The target was a DUF1878 family protein from Bacillaceae. Its binding site lay toward the C-terminal end of the chain, on a surface of helices and adjoining loops, and the binder was a helical minibinder of 79 residues.

Target sequence: MDSLEKRLATLEYYHTLMLQMIEPNRFPFYHLVMERGLTREEIEELYAICDELTYLHEEQKAQGLVIFTDLLTQFAGQLNEKLEIVETVQALSKQGLYKSLMNDFIALM

Starting binder sequence: GEGEDQALIRELQRIIRELREEARDIVAARGAVRAAGGDPELDEAIRLAKLRVLNAIHANQNEFDRAQRRIDRMRRRRQ

Modelled complex:
């Protein structure tokens, strides 16, 4: 086995050990993205989606809207295929990321 | 080929539009059930239908994105 393959196998093993050290109830979203193998770029894309939806959410709330079905369907369509909708929304909310938006999504689910 | 992917994209756009409309209808149906005093069995059926629709939007949008990426690759090779 060449040196690069040995290094990769070692890093993959360390990744497994680190996942075992993370308490899911403290950092459920970080645990989720590591388990599903999202890259930094894919995580940043998710944050960009949530940032845009948060902006729209605040605008719609200021206009008096209380039901955000169109934002939820936009989220469902834009979400990376490695992630499942309900699991991701719950993980983001429990970790305190995009909490207002995610709580309104939870209410629709 | 590219023509097949373009036809697929048009069909997926139609399906996604219909699914988004269905999602709105399901939310309205839940509101009507709650206004009528609630019904736990009907609430559960509505919840499952909503999840099915959201998952369908997710899957169909990802297939749309894959087809679009195939088209973009073909056009780059020709240029």
């Amino acid at each position: 086995m060449d040196s690069l393959e040995k290094r990769l196998a070692t890093l993959e093993y360390y990744h497994t050990l680190m996942l075992q050290m993370i308490e899911p109830n403290r950092f459920p979203f970080y645990h989720l993205v590591m388990e599903r193998g999202l890259t930094r770029e894919e995580i940043e894309e998710l944050y960009a989606i949530c940032d845009e939806l948060t902006y729209l959410h605040e605008e719609q709330k200021a206009q008096g809207l209380v039901i955000f079905t169109d934002l939820l369907t936009q989220f469902a369509g834009q979400l990376n295929e490695k992630l499942e909708i309900v699991e991701t929304v719950q993980a983001l909310s429990k970790q305190g990321l995009y909490k207002s938006l995610m709580n309104d999504f939870i209410a629709l689910m | 080929g590219e023509g097949e992917d373009q036809a697929l994209i048009r069909e997926l756009q139609r399906i996604i539009r219909e699914l988004r409309e269905e999602a709105r209808d399901i939310v309205a149906a839940r509101g009507a059930v709650r206004a009528a005093g609630g019904d736990p069995e009907l609430d559960e059926a509505i919840r499952l239908a909503k999840l099915r629709v959201l998952n369908a939007i997710h899957a169909n949008q990802n297939e749309f994105d894959r087809a679009q990426r195939r088209i973009d690759r073909m056009r780059r090779r020709r240029q």

Every structure and binding outcome described here was predicted by computation, and none was measured. Each round made one mutation in the reference, meaning the best design up to that point, beginning with the starting binder.

Round 1 put tyrosine in place of Lys50, in the binder's second helix, and predicted affinity stood above that of the reference. The lysine had hydrogen-bonded to the backbone of the target's Leu108 and rested against Leu108 and Met109. The tyrosine lay against Thr69, Leu72 and Leu108, a largely nonpolar patch that probably suited a ring better than a charged side chain. The gain came although binder residues Arg20, Arg30 and Ile57 gave up contacts, and the mutation was carried forward.

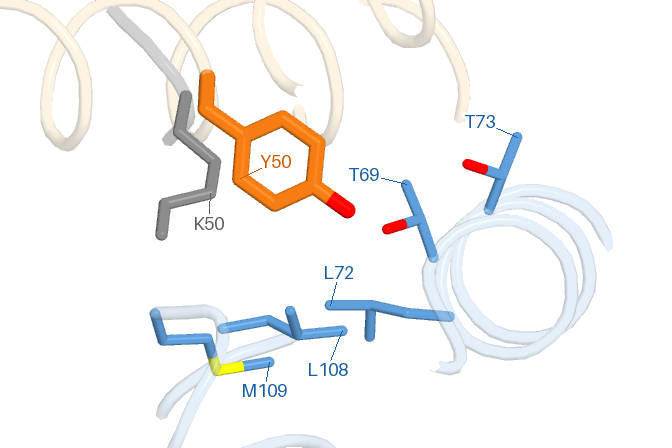
Tyrosine (orange) in place of Lys50 (gray), with target residues Thr69, Leu72, Thr73, Leu108 and Met109 in blue. Each close-up shows one of several predicted models, with close polar atoms joined by dashes; the discussion ignores those that don't recur across predictions.

In round 2, our model suggested that alanine in place of Phe64 enhanced recognition of the target. Neither side chain at this second-helix position made lasting contact with it. Elsewhere, the binder's Arg20 gained hydrogen bonds to the target's Thr73 and Asp70 backbone, and binder Ile57 again met Thr73. The benefit was presumably indirect, and this variant became the reference.

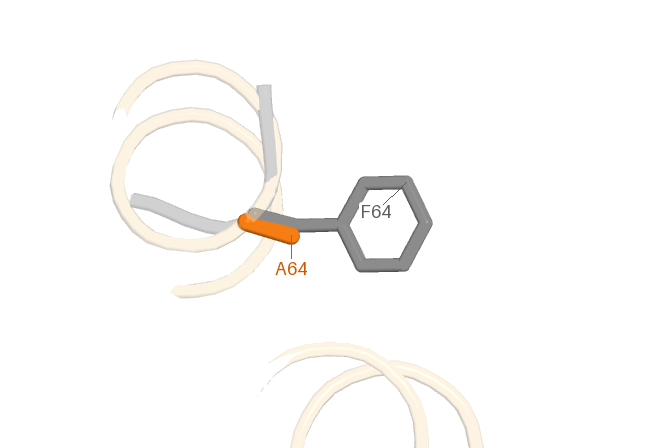
Alanine in place of Phe64, with no target residue near enough to be drawn.

Round 3 tried isoleucine in place of Arg47, and the predicted outcome for engagement of the target was a large loss. The arginine, in the second helix, had leaned on the target's terminal Met109. The variant could not be placed on the target with confidence, so there were no new contacts to explain the loss. Arg47 stayed.

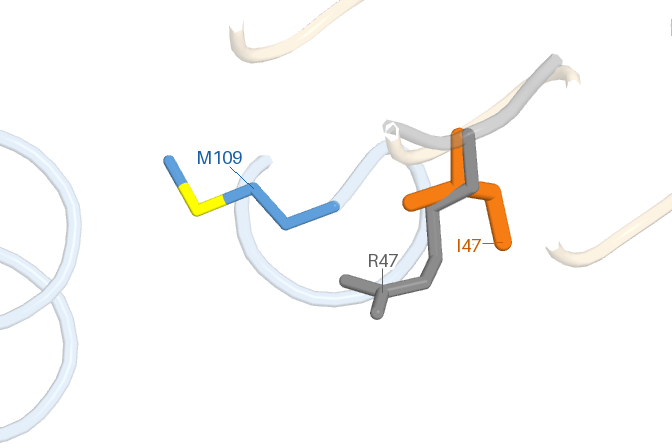
Isoleucine in place of Arg47, laid onto the earlier design's pose beside target Met109.

With isoleucine in place of Leu54 in round 4, computed affinity fell far below that of the reference. From the middle of the second helix, the leucine had fitted against the target's Leu72, Thr73 and Ala76. Isoleucine kept Leu72 and reached Ile85 but left Thr73 and Ala76, while the binder's Arg20 lost its hydrogen bonds. The two isomers are similarly hydrophobic, which pointed to shape as the cause, and the leucine was retained.

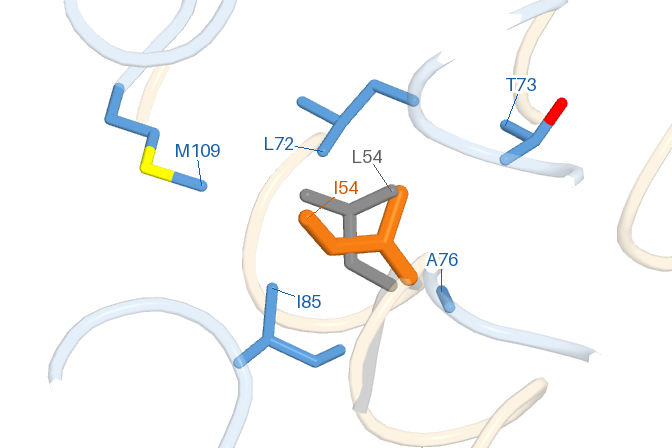
Isoleucine in place of Leu54, among target residues Leu72, Thr73, Ala76, Ile85 and Met109.

For round 5, the model indicated that phenylalanine in place of Leu51 severely hindered recognition. This second-helix leucine had touched the target's Met109. The ring kept that contact and added Val86, while the binder's Arg20 lost its bond to the target's Asp70 backbone. Despite touching more of the target, the ring may have been too bulky for the binder to seat well, and it was not adopted.

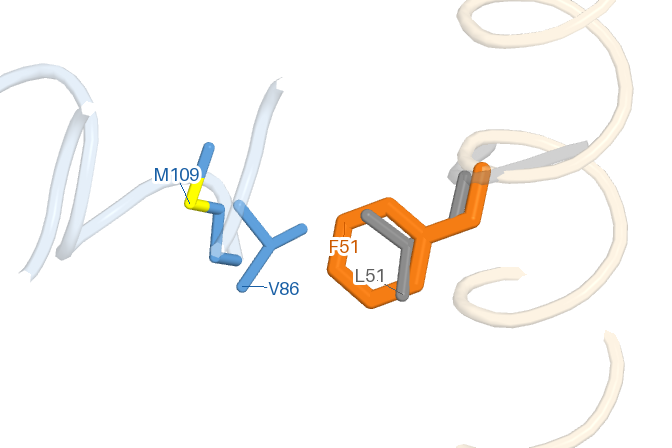
Phenylalanine in place of Leu51, next to target residues Val86 and Met109.

The expected outcome of leucine in place of Arg20, in round 6, was a steep loss of engagement. From the first helix, the arginine had hydrogen-bonded to the target's Thr73 and Asp70 backbone and lain along Thr73 and Gln74. Leucine only grazed Thr73, and the salt bridge from binder Arg24 to target Asp70 was among the other contacts lost. This polar stretch seemed to call for a long hydrogen-bond donor, and Arg20 was kept.

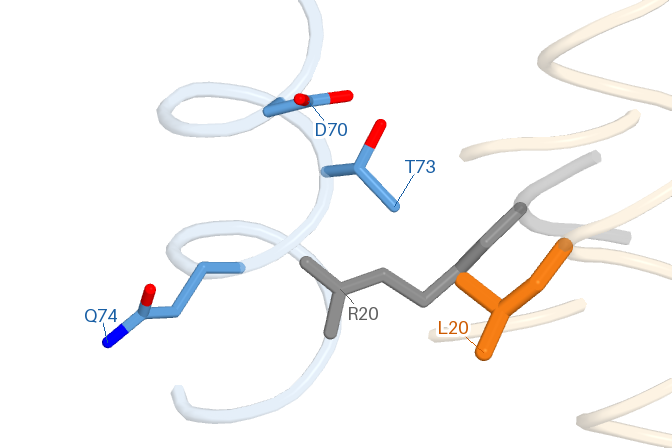
Leucine in place of Arg20, facing target residues Asp70, Thr73 and Gln74.

Round 7 put tyrosine in place of His58, leaving modelled affinity far below that of the reference. The histidine, in the second helix, had nestled among the target's Ala76, Leu79 and Ile85 and hydrogen-bonded to the loop backbone at Leu79, Asn80 and Leu83. Tyrosine traded Ala76 for Glu81 and bonded to the backbone at Glu81 and Leu83. The binder's Leu54 also came away from Ala76, so accommodating the long phenol may have disturbed the neighbouring packing. The histidine remained.

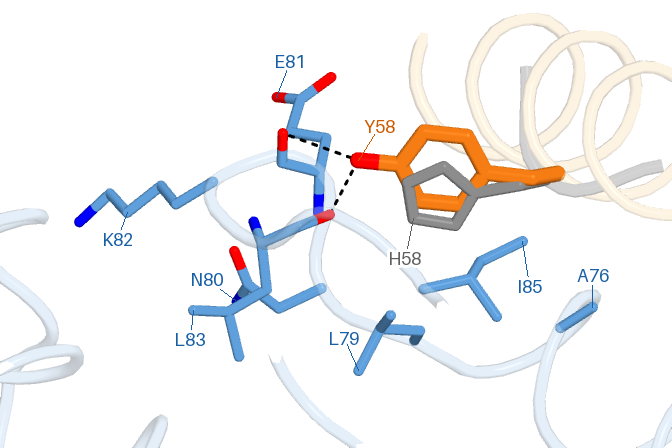
Tyrosine in place of His58, with target Ala76, Ile85 and residues Leu79 through Leu83.

In round 8, the model suggested that serine in place of Asn62 had little effect on recognition. The second-helix asparagine had rested on the target's Glu81, which the shorter serine scarcely reached. Hydrogen bonds from binder Arg20 to the target's Asp70 backbone and from binder His58 to its Asn80 backbone also lapsed, while His58 exchanged packing on Ala76 for a backbone bond there. Neither lapsed bond therefore appeared essential by itself. The reference was unchanged.

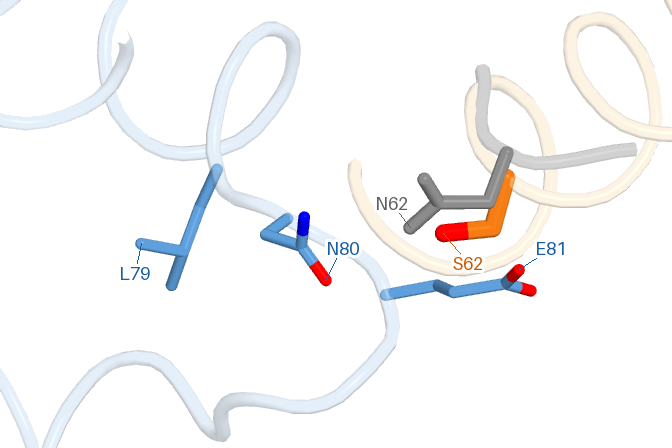
Serine in place of Asn62, near target residues Leu79, Asn80 and Glu81.

Methionine in place of Leu54, in round 9, brought a large predicted loss of engagement. Of the leucine's target partners Leu72, Thr73 and Ala76, methionine held only Leu72. The binder's Arg20 lost its hydrogen bonds and its Ile57 left Thr73. A flexible chain apparently filled this spot no better than the beta-branched isoleucine had, and Leu54 again stayed.

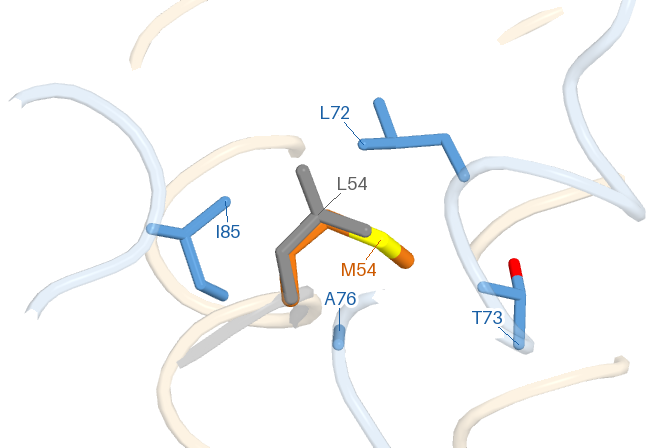
Methionine in place of Leu54, with target residues Leu72, Thr73, Ala76 and Ile85.

After round 10 put phenylalanine in place of Tyr50, predicted affinity rose above that of the reference. Removing the hydroxyl cost a hydrogen bond that the tyrosine made to the target's Thr69 in the reference, but the ring still sat against Leu72 and Leu108. Binder Leu51 now reached target Val86, and binder Leu54 reached target Ile85. The wider nonpolar packing plausibly outweighed the lost bond, and Phe50 joined Ala64 in the new reference.

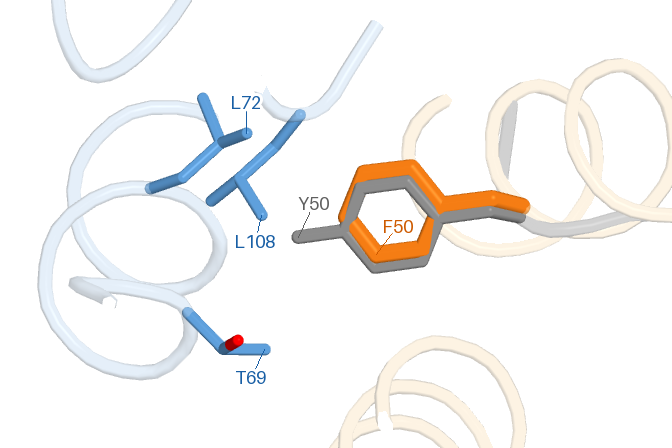
Phenylalanine in place of Tyr50, beside target residues Thr69, Leu72 and Leu108.

Round 11 tested histidine in place of Asn62, which in our model left recognition about the same. Where asparagine had simply touched the target's Glu81, histidine lay against Asn80 and Glu81 and hydrogen-bonded to the backbone of Leu79 and Glu81. The contacts did not explain why these additions brought no benefit, and the mutation was set aside.

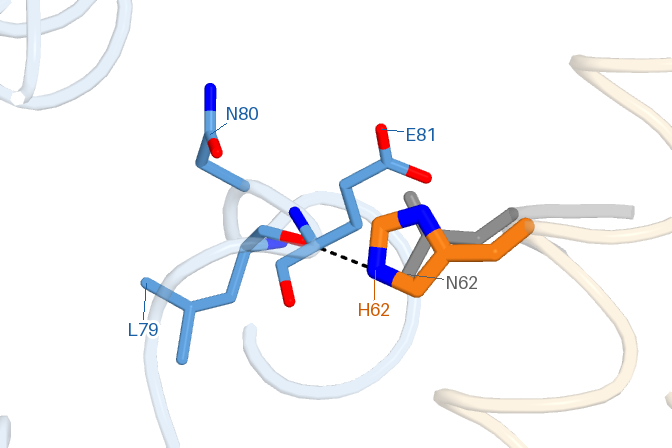
Histidine in place of Asn62, alongside target residues Leu79, Asn80 and Glu81.

For glutamine in place of Arg24, in round 12, the computed outcome for engagement was essentially no change. The first-helix arginine had formed a salt bridge with the target's Asp70. Glutamine hydrogen-bonded to the same residue, and both it and binder Phe50 picked up contact with target Thr69. A neutral donor with some added packing seemed able to stand in for the charge, but without a gain the reference kept Arg24.

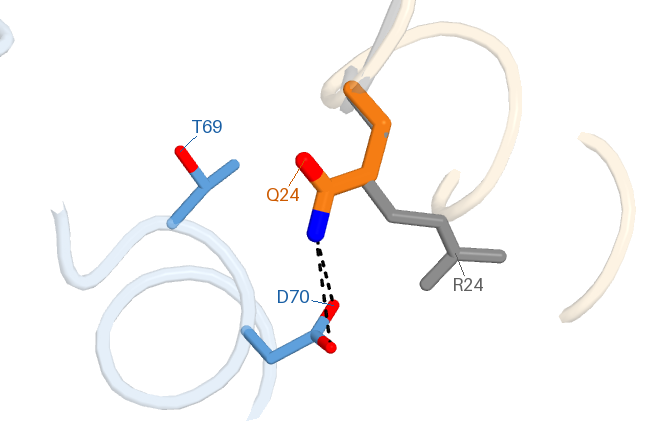
Glutamine in place of Arg24, opposite target residues Thr69 and Asp70.

With histidine in place of Arg24 in round 13, expected affinity stood about level with that of the reference. Histidine likewise replaced the salt bridge with a hydrogen bond to the target's Asp70, and it lay against Thr69 and Asp70. This supported the idea that a polar partner was enough for that aspartate. The mutation was not carried forward.

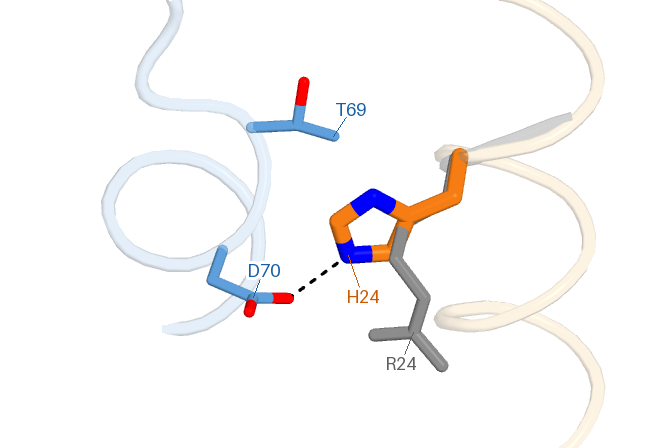
Histidine in place of Arg24, with target residues Thr69 and Asp70.

In round 14, the model suggested that leucine in place of Phe50 hardly affected recognition. The smaller side chain kept the target's Leu108 but no longer reached Leu72. Elsewhere, binder Leu54 left target Ile85 and binder His58 gained target Glu81. Hydrophobic character thus appeared to matter more here than an aromatic ring. Phe50 remained in the reference.

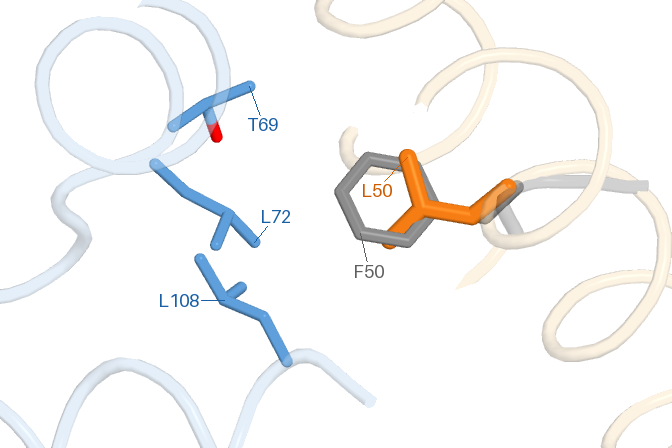
Leucine in place of Phe50, near target residues Thr69, Leu72 and Leu108.

Round 15 put tryptophan in place of His58, with no appreciable change in predicted engagement. Tryptophan preserved the packing against the target's Leu79 and Ile85 and the backbone bonds to Asn80 and Leu83, but lost the Leu79 bond and exchanged Ala76 for Glu81. Unlike tyrosine, tried on an earlier reference, it left binder Leu54 in touch with Ala76. Size alone therefore seemed not to be the limit, and the ring NH shared by histidine and tryptophan may have suited the loop better than a hydroxyl. His58 was kept.

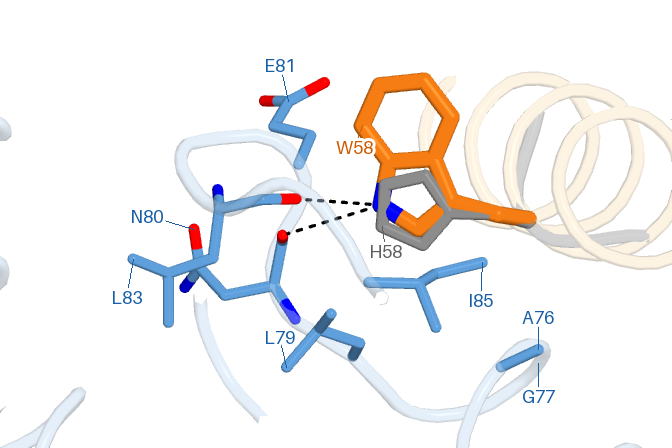
Tryptophan in place of His58, among target residues including Ala76, Leu79, Asn80, Glu81, Leu83 and Ile85.

Modelled affinity with serine in place of Ala23, in round 16, was roughly level with that of the reference. Both small side chains only brushed the target's Thr69 and Thr73 from the first helix, and the added hydroxyl found no hydrogen-bond partner on the target. The position seemed peripheral, and the alanine stayed.

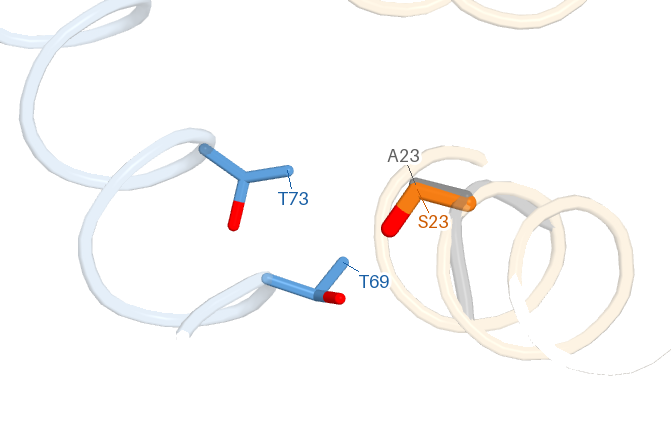
Serine in place of Ala23, by target residues Thr69 and Thr73.

In round 17, our model indicated that glutamine in place of Phe50 hindered recognition. Glutamine abandoned the target's Leu72 and Leu108 for Thr69, Asp70 and Thr73, forming a hydrogen bond to Asp70. Binder Arg30 lost its bond to the target's Leu108 backbone, and binder Leu54 left Ile85. The new polar contacts probably could not make up for uncovering the leucines, and the mutation was dropped.

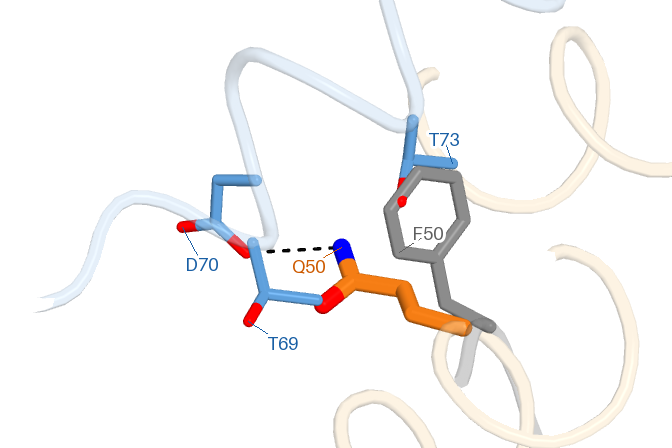
Glutamine in place of Phe50, with the old binder laid onto the new pose near target residues Thr69, Asp70 and Thr73.

The best design overall was the reference from round 10, with phenylalanine in place of Lys50 and alanine in place of Phe64. It ranked far above the starting binder in predicted binding, and its interface was modelled with confidence.

Final binder sequence: GEGEDQALIRELQRIIRELREEARDIVAARGAVRAAGGDPELDEAIRLAFLRVLNAIHANQNEADRAQRRIDRMRRRRQ

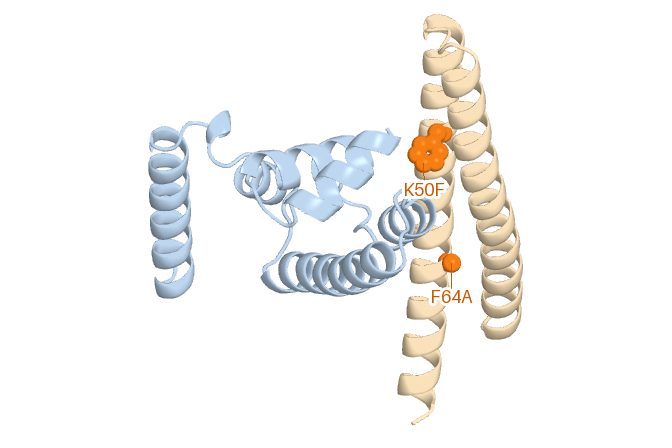
The whole final complex, with the target in pale blue, the binder in pale orange and the changed side chains, Phe50 and Ala64, as orange spheres.

The predictions favored a closely fitted hydrophobic face on the binder's second helix. Position 50 did best with phenylalanine or leucine against the target's Leu108, Leu51 met target Val86 and Met109, and Leu54 sat among target Leu72, Thr73, Ala76 and Ile85. Around that face they favored Arg20 bonding to the target helix at Asp70 and Thr73, Arg47 beside target Met109, and histidine or tryptophan at position 58 bonding to the target's loop backbone. Away from the interface, alanine was preferred to phenylalanine at position 64.

There was more freedom at binder position 24, where arginine, glutamine and histidine all partnered the target's Asp70, and the mutations tried at positions 23 and 62 made little difference. The predictions argued against lysine or glutamine at binder position 50, phenylalanine at 51, isoleucine or methionine at 54, tyrosine at 58, and swapping Arg20 or Arg47 for a shorter nonpolar side chain.